# A nanobody against a PilZ domain, one step at a time

A glutamate on one of the target's helices stands out at this site: in the starting nanobody, asparagine, tyrosine and arginine side chains all converge on it. The target is a PilZ domain-containing protein from unclassified Betaproteobacteria. Every structure and outcome here is a computer prediction, based on how a model scores the interface, and none is measured.

Target sequence: MRNRELRGEARISVRQRGTLKAEIDWFPCLIQDMSGSGFLVLCSREVVVGQVLDFRCELFPGKRLECKIEVRHVSDAGVGTRIVEIDQRGADLCQLYLQEQYSERLNRSG

Starting nanobody: DVQLQASGGGSVQAGGSLRLSCVASQNLDIILNMGWYRQVPGSQRERVALISKNLTVYAGSVEGRFTISRDNAKNSIYLQMNNLKPEDSAVYYCRALLDRVYWGQGTQVTVSS

The predicted pose of the binder on its target:
Amino acid sequence: MRNRELRGEARISVRQRGTLKAEIDWFPCLIQDMSGSGFLVLCSREVVVGQVLDFRCELFPGKRLECKIEVRHVSDAGVGTRIVEIDQRGADLCQLYLQEQYSERLNRSG
Amino acid sequence: DVQLQASGGGSVQAGGSLRLSCVASQNLDIILNMGWYRQVPGSQRERVALISKNLTVYAGSVEGRFTISRDNAKNSIYLQMNNLKPEDSAVYYCRALLDRVYWGQGTQVTVSS
Repeated sequence: MRNRELRGEARISVRQRGTLKAEIDWFPCLIQDMSGSGFLVLCSREVVVGQVLDFRCELFPGKRLECKIEVRHVSDAGVGTRIVEIDQRGADLCQLYLQEQYSERLNRSG
Repeated sequence: DVQLQASGGGSVQAGGSLRLSCVASQNLDIILNMGWYRQVPGSQRERVALISKNLTVYAGSVEGRFTISRDNAKNSIYLQMNNLKPEDSAVYYCRALLDRVYWGQGTQVTVSS
């Protein structure tokens, strides 16, 4: 089996709450899928391609991911984004979360 | 392949402590993450704690009471369990993620009220 999922290269469907910040206001979003490079999110606030947003999500109890994302596309399916700024701790947290989401799918099927 | 040997379970009164150990047959440096899961008969196995080189995470129900740690020289991880409650009673399994998931044998923890 290829290790794309363990390297965070594949998108994984999730149902996770997060928040976004444009300028001064934080607003909620729902993360529909994610990879080590980006997120597909739903939010009620209009955003435009090229916009950079602050992003926060509690991936484990007491462990919050914080990064900056750039809007890559906007459609009825949601807002596609890529990570443009993330520190090492955030990257490690995201990778651990993705590894565990993939692993949990394997455990449920067995 | 990695083999995992868990130990340290036992019976203890509520409020007591136990320390679980898990020895891996591979260097911890090549393992992506390790952790402890627990299972009560009739329920799914649930995640208790995970550790990687740089990060630890815990289930909300054990936060502040349990501590996961690693000792690379002994190829081991540990779970220090303090202020144990009857709901912590379960079989505890060591897990490692490398190319796939590997499980150790369970070790029983029983907490009496």

Numbering runs sequentially along each chain, without an antibody scheme. The glutamate is E100, and it shares a helical surface with the target's D92, L93, L96, Q99 and E104, while F60 and K63 lie on neighbouring strands. Each step makes replacements in the binder and is compared with the baseline, the best design up to that point.

## L32F and Y58W

The binder's L32, in CDR1, rests against the target's L6 and Q99, while Y58, in CDR2, grazes target P61. What happens when L32F and Y58W enlarge both?

The variant ranks worse and is dropped. F32 meets the same partners as the leucine, W58 only brushes target P61 and K63, and binder N33 loses its hydrogen bond to target E100. The added bulk seems to buy little, though neither replacement can be singled out.

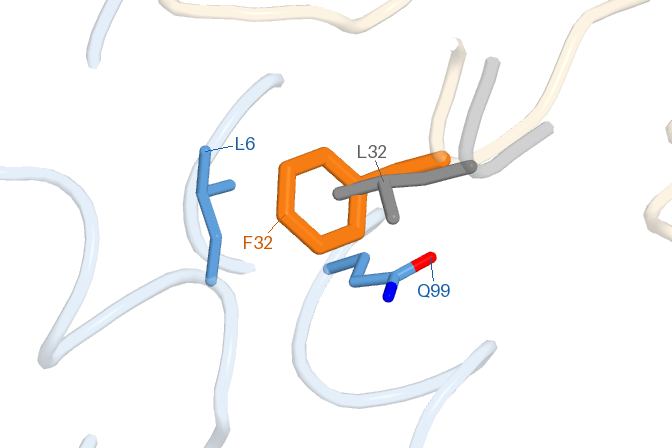
L32F beside target L6 and Q99, with the old side chain gray, the new one orange and target residues blue. Here and below, any dashes link polar atoms that lie close in one sampled model; the discussion ignores those that don't recur across predictions.

## Y58M and R95T

Y58M replaces the tyrosine that skims target P61, and R95T removes a CDR3 salt bridge to target E100. How does the pair compare?

It ranks about the same, so the baseline stays. The pose shifts, leaving M58 without a steady partner and T95 faintly touching target Q99 and S103. Binder N33 and Y37 lose hydrogen bonds, but new packing against target Q95, S103 and N107 may compensate.

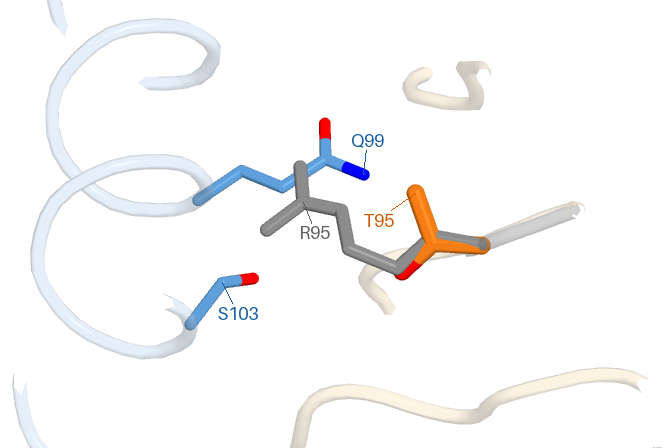
R95T near target Q99 and S103, with the old binder laid onto the new pose.

## L97G and D99L

In the binder's CDR3, L97 lies against target L6 and Q99, and D99 just reaches L6. What follows from L97G with D99L?

This design is far inferior by the score, and the model cannot place it reliably. Glycine removes a packing side chain and loosens the backbone, a plausible cause, although D99L may contribute.

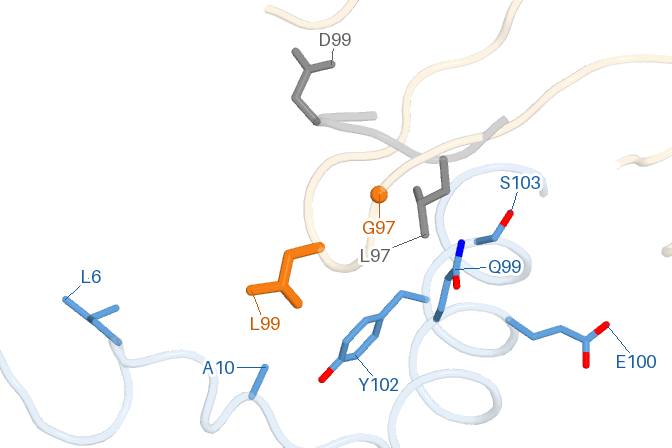
L97G and D99L with target L6, A10, Q99, E100, Y102 and S103.

## L55F

The binder's L55, in CDR2, nestles against target D92, L93 and L96. How does the larger phenylalanine of L55F fare?

It is expected to be a weaker binder. F55 keeps those partners and adds target K63 and R89, but binder V57 loses its contact with K63. The ring may crowd its neighbour, so touching more of the target need not mean fitting it better.

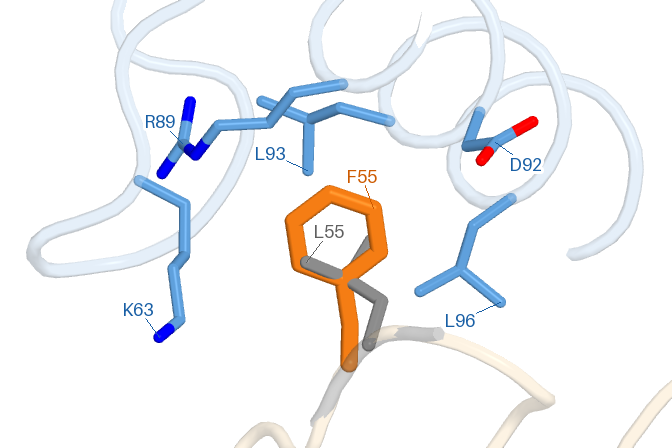
L55F among target K63, R89, D92, L93 and L96.

## L98K and V101R

Two binder CDR3 residues sit at the fringe, L98 just reaching target L6 and V101 just reaching target S103. What do L98K and V101R do?

The pair ranks better and becomes the baseline. K98 remains marginal, whereas R101 lies along target S103 and N107. A long, polar side chain plausibly suits this polar stretch of helix, but the arginine is not tested alone.

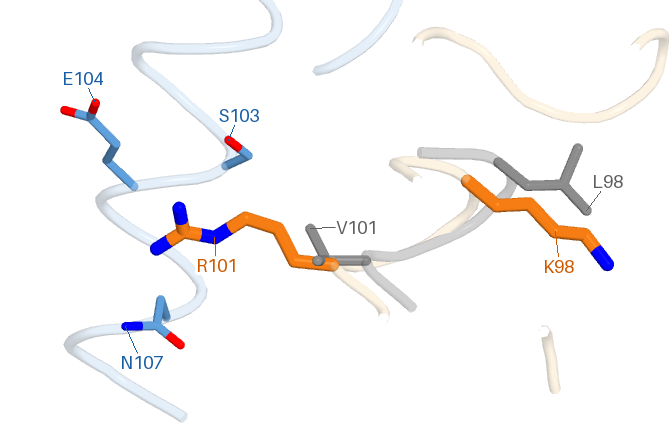
V101R and L98K, with target S103, E104 and N107.

## L32F and L55N

In this baseline, binder L32 touches target L6 and Q99, and binder L55 touches target D92 and L93. How does L32F combine with L55N?

The combination ranks far worse. F32 keeps the leucine's partners, and N55 hydrogen-bonds to target D92 and the backbone of R89. Other hydrogen bonds appear too, but binder N33 loses its bond to target E100, and binder V57 leaves target K63 and L96. Those losses may outweigh the gains.

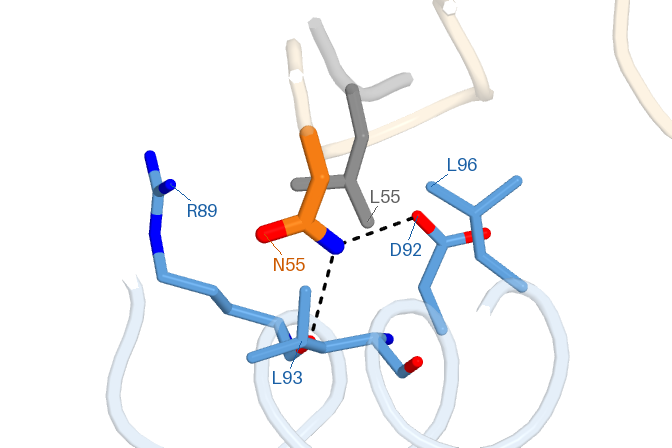
L55N with target R89, D92, L93 and L96.

## L55Y

L55Y puts a tyrosine where the binder's leucine meets target D92 and L93. What is the effect?

The variant is predicted to be a far weaker binder, with no dependable pose. Taken with the phenylalanine result, this suggests that the position has little room for an aromatic ring.

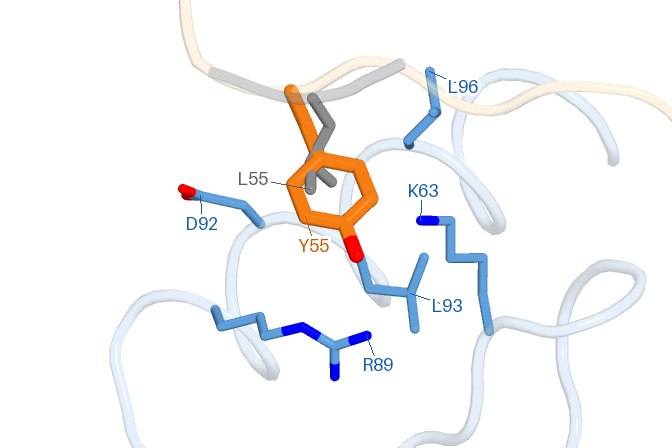
L55Y near target K63, R89, D92, L93 and L96.

## N33G and V57G

Binder N33 touches target L96 and hydrogen-bonds to Q99 and E100, while binder V57 contacts target F60, K63 and L96. Where do N33G and V57G leave the design?

They leave it far inferior by the score, and its placement is uncertain. Removing both side chains probably strips away polar and nonpolar contacts at once, and the share of each is unknown.

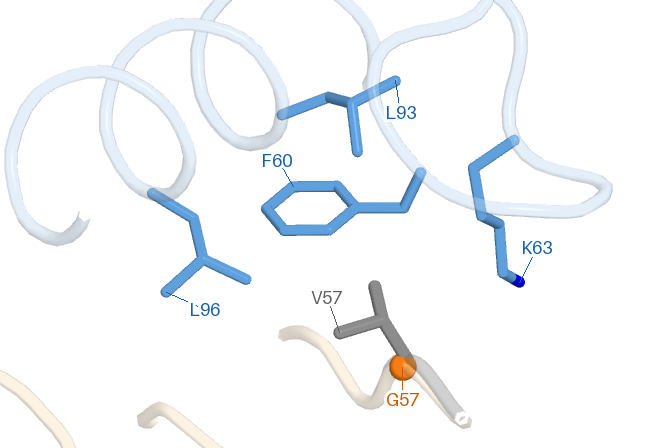
V57G near target F60, K63, L93 and L96, with the variant laid onto the earlier design's pose.

## V57R and R95S

V57R places a charge where the binder's valine meets target F60, K63 and L96, and R95S removes the salt bridge to target E100. What results?

The design ranks far worse, and the model settles on no trustworthy pose. Losing R95 was tolerated in an earlier pairing, so suspicion falls on R57, a long cation beside a lysine and a hydrophobic patch. The pairing leaves that unproven.

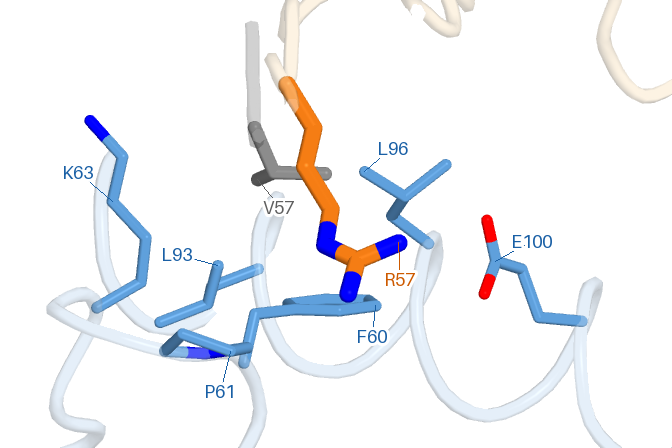
V57R with target F60, P61, K63, L93, L96 and E100.

## N54L

The binder's N54, in CDR2, hydrogen-bonds to target D92. How does the similarly sized but nonpolar leucine of N54L perform?

A far weaker binder is expected. L54 still touches D92 but cannot offer a side-chain hydrogen bond. With leucine also at binder position 55, the carboxylate probably lacks a polar partner.

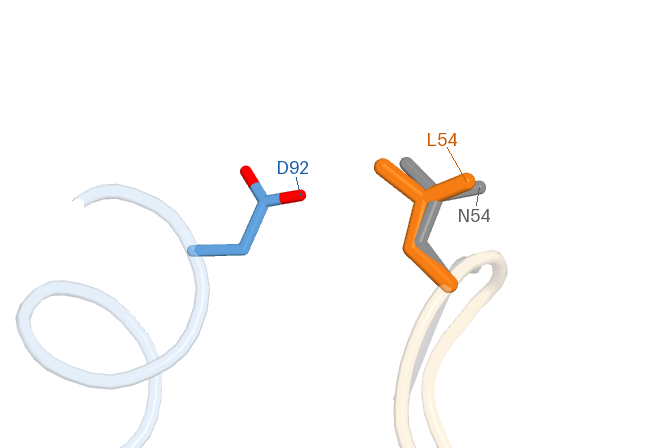
N54L beside target D92.

## L50Q and D99I

Binder L50, in CDR2, now sits against target F60, L96 and E100, while binder D99 grazes target L6. What comes of L50Q with D99I?

The score marks this pair as far inferior, and no reliable pose emerges. A polar amide may be a poor match for F60 and L96, though D99I could share the responsibility.

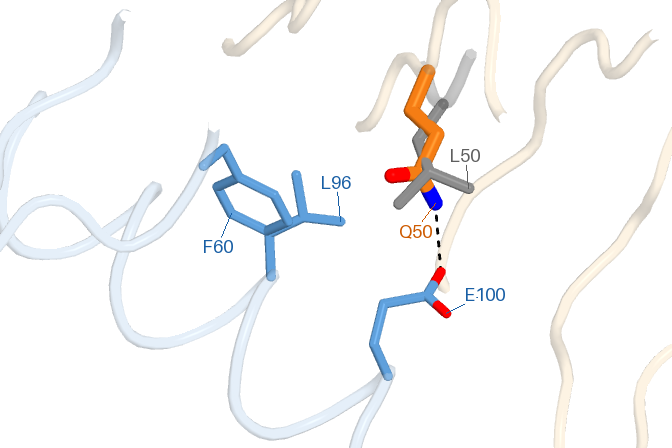
L50Q facing target F60, L96 and E100.

## V57F and D99E

V57F enlarges the binder residue touching target F60, K63 and L96, and D99E lengthens the one skimming target L6. How do they rank?

They rank far worse. F57 contacts target F60 and P61 but not K63 or L96, and E99 merely brushes target L106. Binder L50 also loses target L96, and binder L32 loses target L6. The ring may be too large to sit close, although its effect is not isolated.

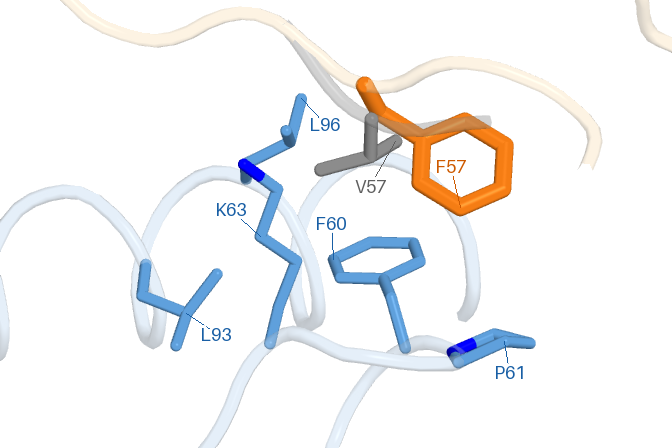
V57F with target F60, P61, K63, L93 and L96.

## L50T

L50T puts a small hydroxyl-bearing side chain where the binder's leucine touches target F60, L96 and E100. What does that change?

The variant is inferior by the score. T50 gains a hydrogen bond to E100 but no longer reaches F60 or L96. The hydrophobic contact is apparently worth more than the new bond.

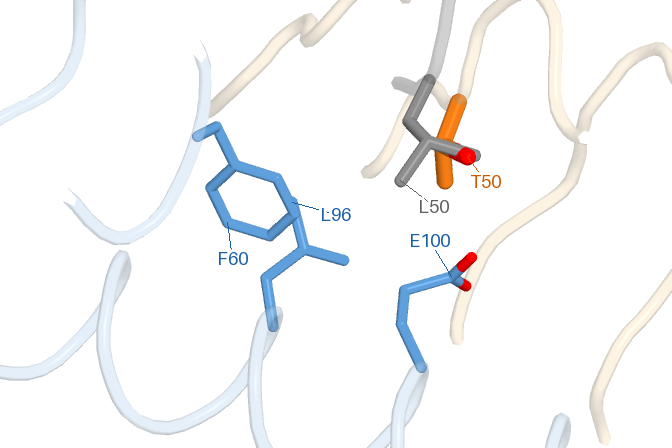
L50T with target F60, L96 and E100.

## N54L and L55N

Binder N54 hydrogen-bonds to target D92, and binder L55 leans on target D92 and L93. What happens when N54L and L55N swap their side chains?

The swap ranks far better and becomes the baseline. L54 lies against target Q88, R89 and D92, and its backbone hydrogen-bonds to R89 and D92. N55 bonds to D92 and the R89 backbone while still touching L93. Binder S52 gains a bond to D92 and contact with target L96, and the backbone of binder T56 bonds to target K63.

N54L alone ranked far worse, so its value depends on its neighbour. N55 probably takes over as the aspartate's polar partner, freeing position 54 for packing.

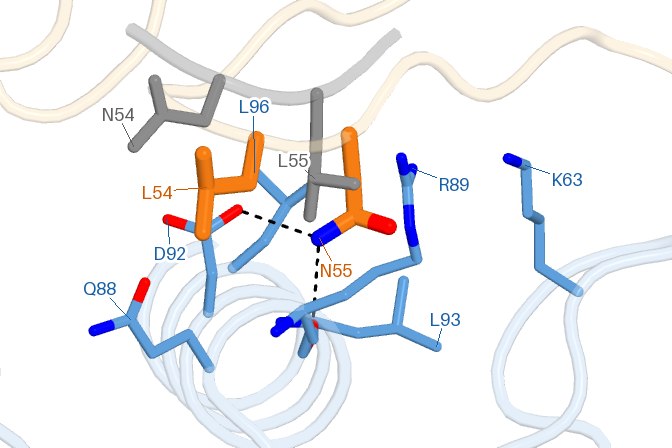
N54L and L55N with target K63, Q88, R89, D92, L93 and L96.

## L50N

In the new baseline, binder L50 still meets target F60, L96 and E100. How does L50N fare there?

It is expected to be a far weaker binder, and the model cannot dock it convincingly. Like the threonine and glutamine results, this suggests that a polar side chain cannot replace leucine against F60 and L96.

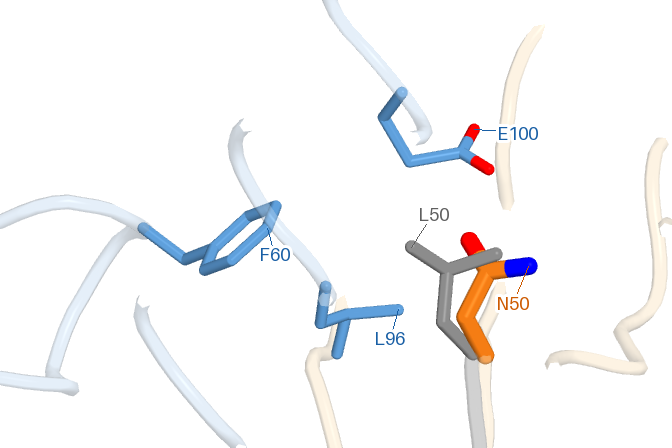
L50N near target F60, L96 and E100, with the variant laid onto the earlier design's pose.

## L32F

Binder L32 still rests on target L6 and Q99. What does L32F do by itself in this baseline?

It is superior by the score and is carried forward. The ring now lies along target D92, Q95, L96 and Q99. The backbone of binder K53 bonds to D92, and binder L97 and D99 engage target M1, though some contacts go, including L97 with target L6.

In both earlier pairings, F32 stayed beside L6 and Q99. The altered CDR2 may be what lets it spread along the helix, but those steps also carried other replacements.

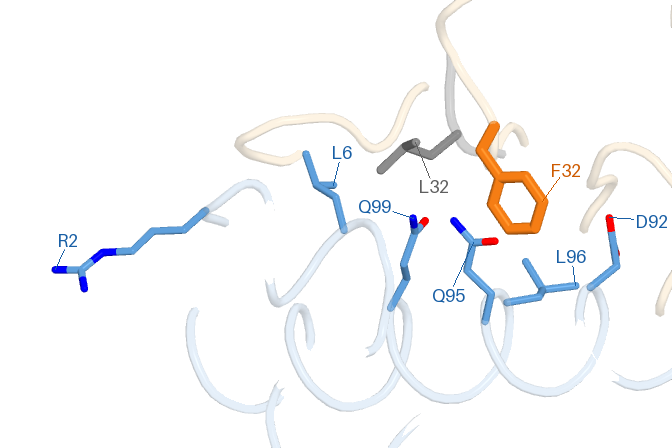
L32F with target R2, L6, D92, Q95, L96 and Q99.

## F32Y and K98S

F32Y adds a hydroxyl to the binder ring lying on target D92, Q95, L96 and Q99, and K98S shortens a residue grazing target M1 and L6. What is the result?

The pair ranks worse. The pose shifts, Y32 has no steady contact, and S98 only skims target Q99. Binder N33 and R95 both lose their polar links to target E100. The hydroxyl may not fit where the ring sat, though K98S could also matter.

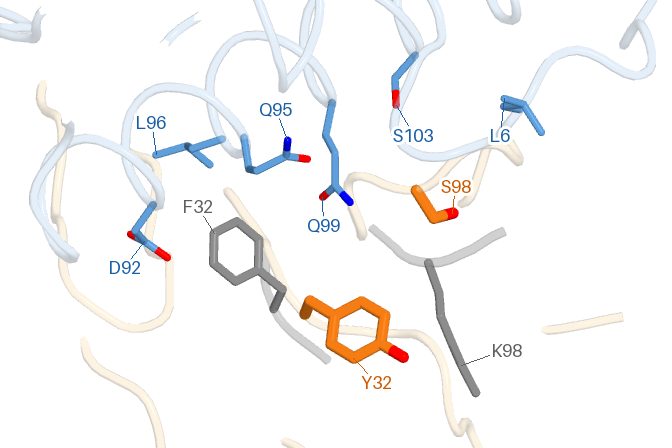
F32Y and K98S with target L6, D92, Q95, L96, Q99 and S103.

## L54D and R101Q

Binder L54 lies against target Q88, R89 and D92, while binder R101 bonds to target S103 and touches N107. How do L54D and R101Q compare?

Together they are far inferior by the score. D54 keeps the backbone bonds and adds a hydrogen bond to Q88, but brings a negative charge close to D92. Q101 keeps S103 and loses N107, and the contacts with target M1 disappear. Charge repulsion is a likely contributor.

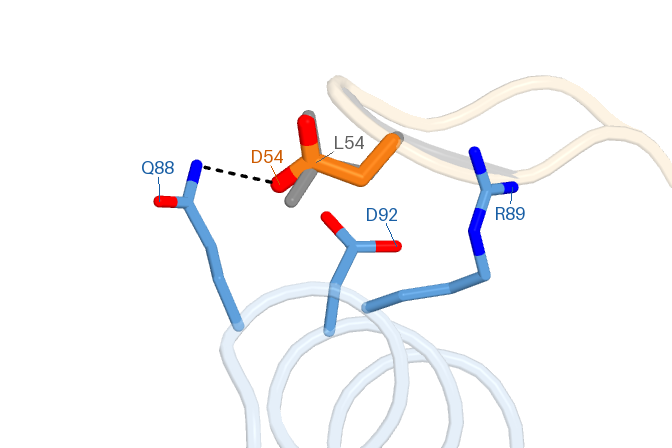
L54D with target Q88, R89 and D92.

## L50F and L54V

L50F enlarges the binder leucine on target F60, L96 and E100, and L54V shortens the one on target Q88, R89 and D92. What follows?

The design ranks far worse, with no credible pose. Both side chains remain hydrophobic, so shape probably matters, but the responsible position cannot be identified.

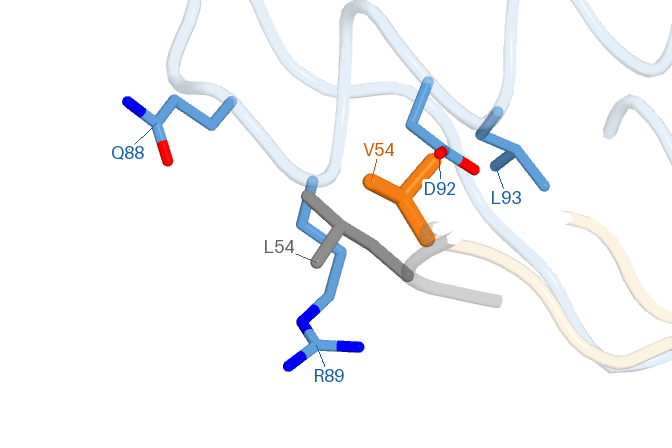
L54V near target Q88, R89, D92 and L93, with the variant laid onto the earlier design's pose.

## The best design

The best design carries L32F, N54L, L55N, L98K and V101R. It ranks far better than the start, and its interface is predicted with confidence.

Final sequence: DVQLQASGGGSVQAGGSLRLSCVASQNLDIIFNMGWYRQVPGSQRERVALISKLNTVYAGSVEGRFTISRDNAKNSIYLQMNNLKPEDSAVYYCRALKDRRYWGQGTQVTVSS

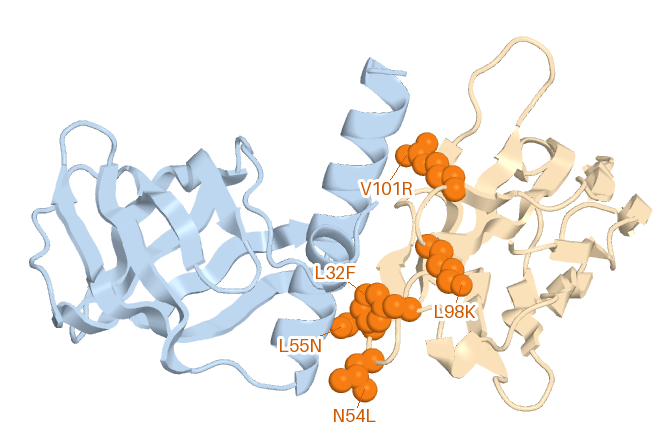
The whole final complex, with the target pale blue, the binder pale orange and side chains that differ from the start as orange spheres.

## What this target wants

The predictions favor a binder that covers the hydrophobic patch at target F60 and L96 and supplies polar partners to the acidic residues around it. For the patch, they favor leucine at binder position 50 and compact valine at 57. Around target D92, they favor L54 and N55 together, supported by S52 and backbone hydrogen bonds. With that pair present, phenylalanine at 32 suits the adjoining helix surface.

Target E100 is met by binder N33, Y37, R47 and R95, although one variant ranks about the same without R95. In CDR3, the favored design keeps L97 for packing and has R101, introduced alongside K98, reaching target S103 and N107.

The predictions disfavor polar residues at binder position 50, aromatic rings at 55, and leucine at 54 without its asparagine neighbour. On the less certain evidence of paired replacements, they also disfavor a negative charge at 54, bulk or charge at 57, tyrosine at 32, and glycine at 33, 57 or 97.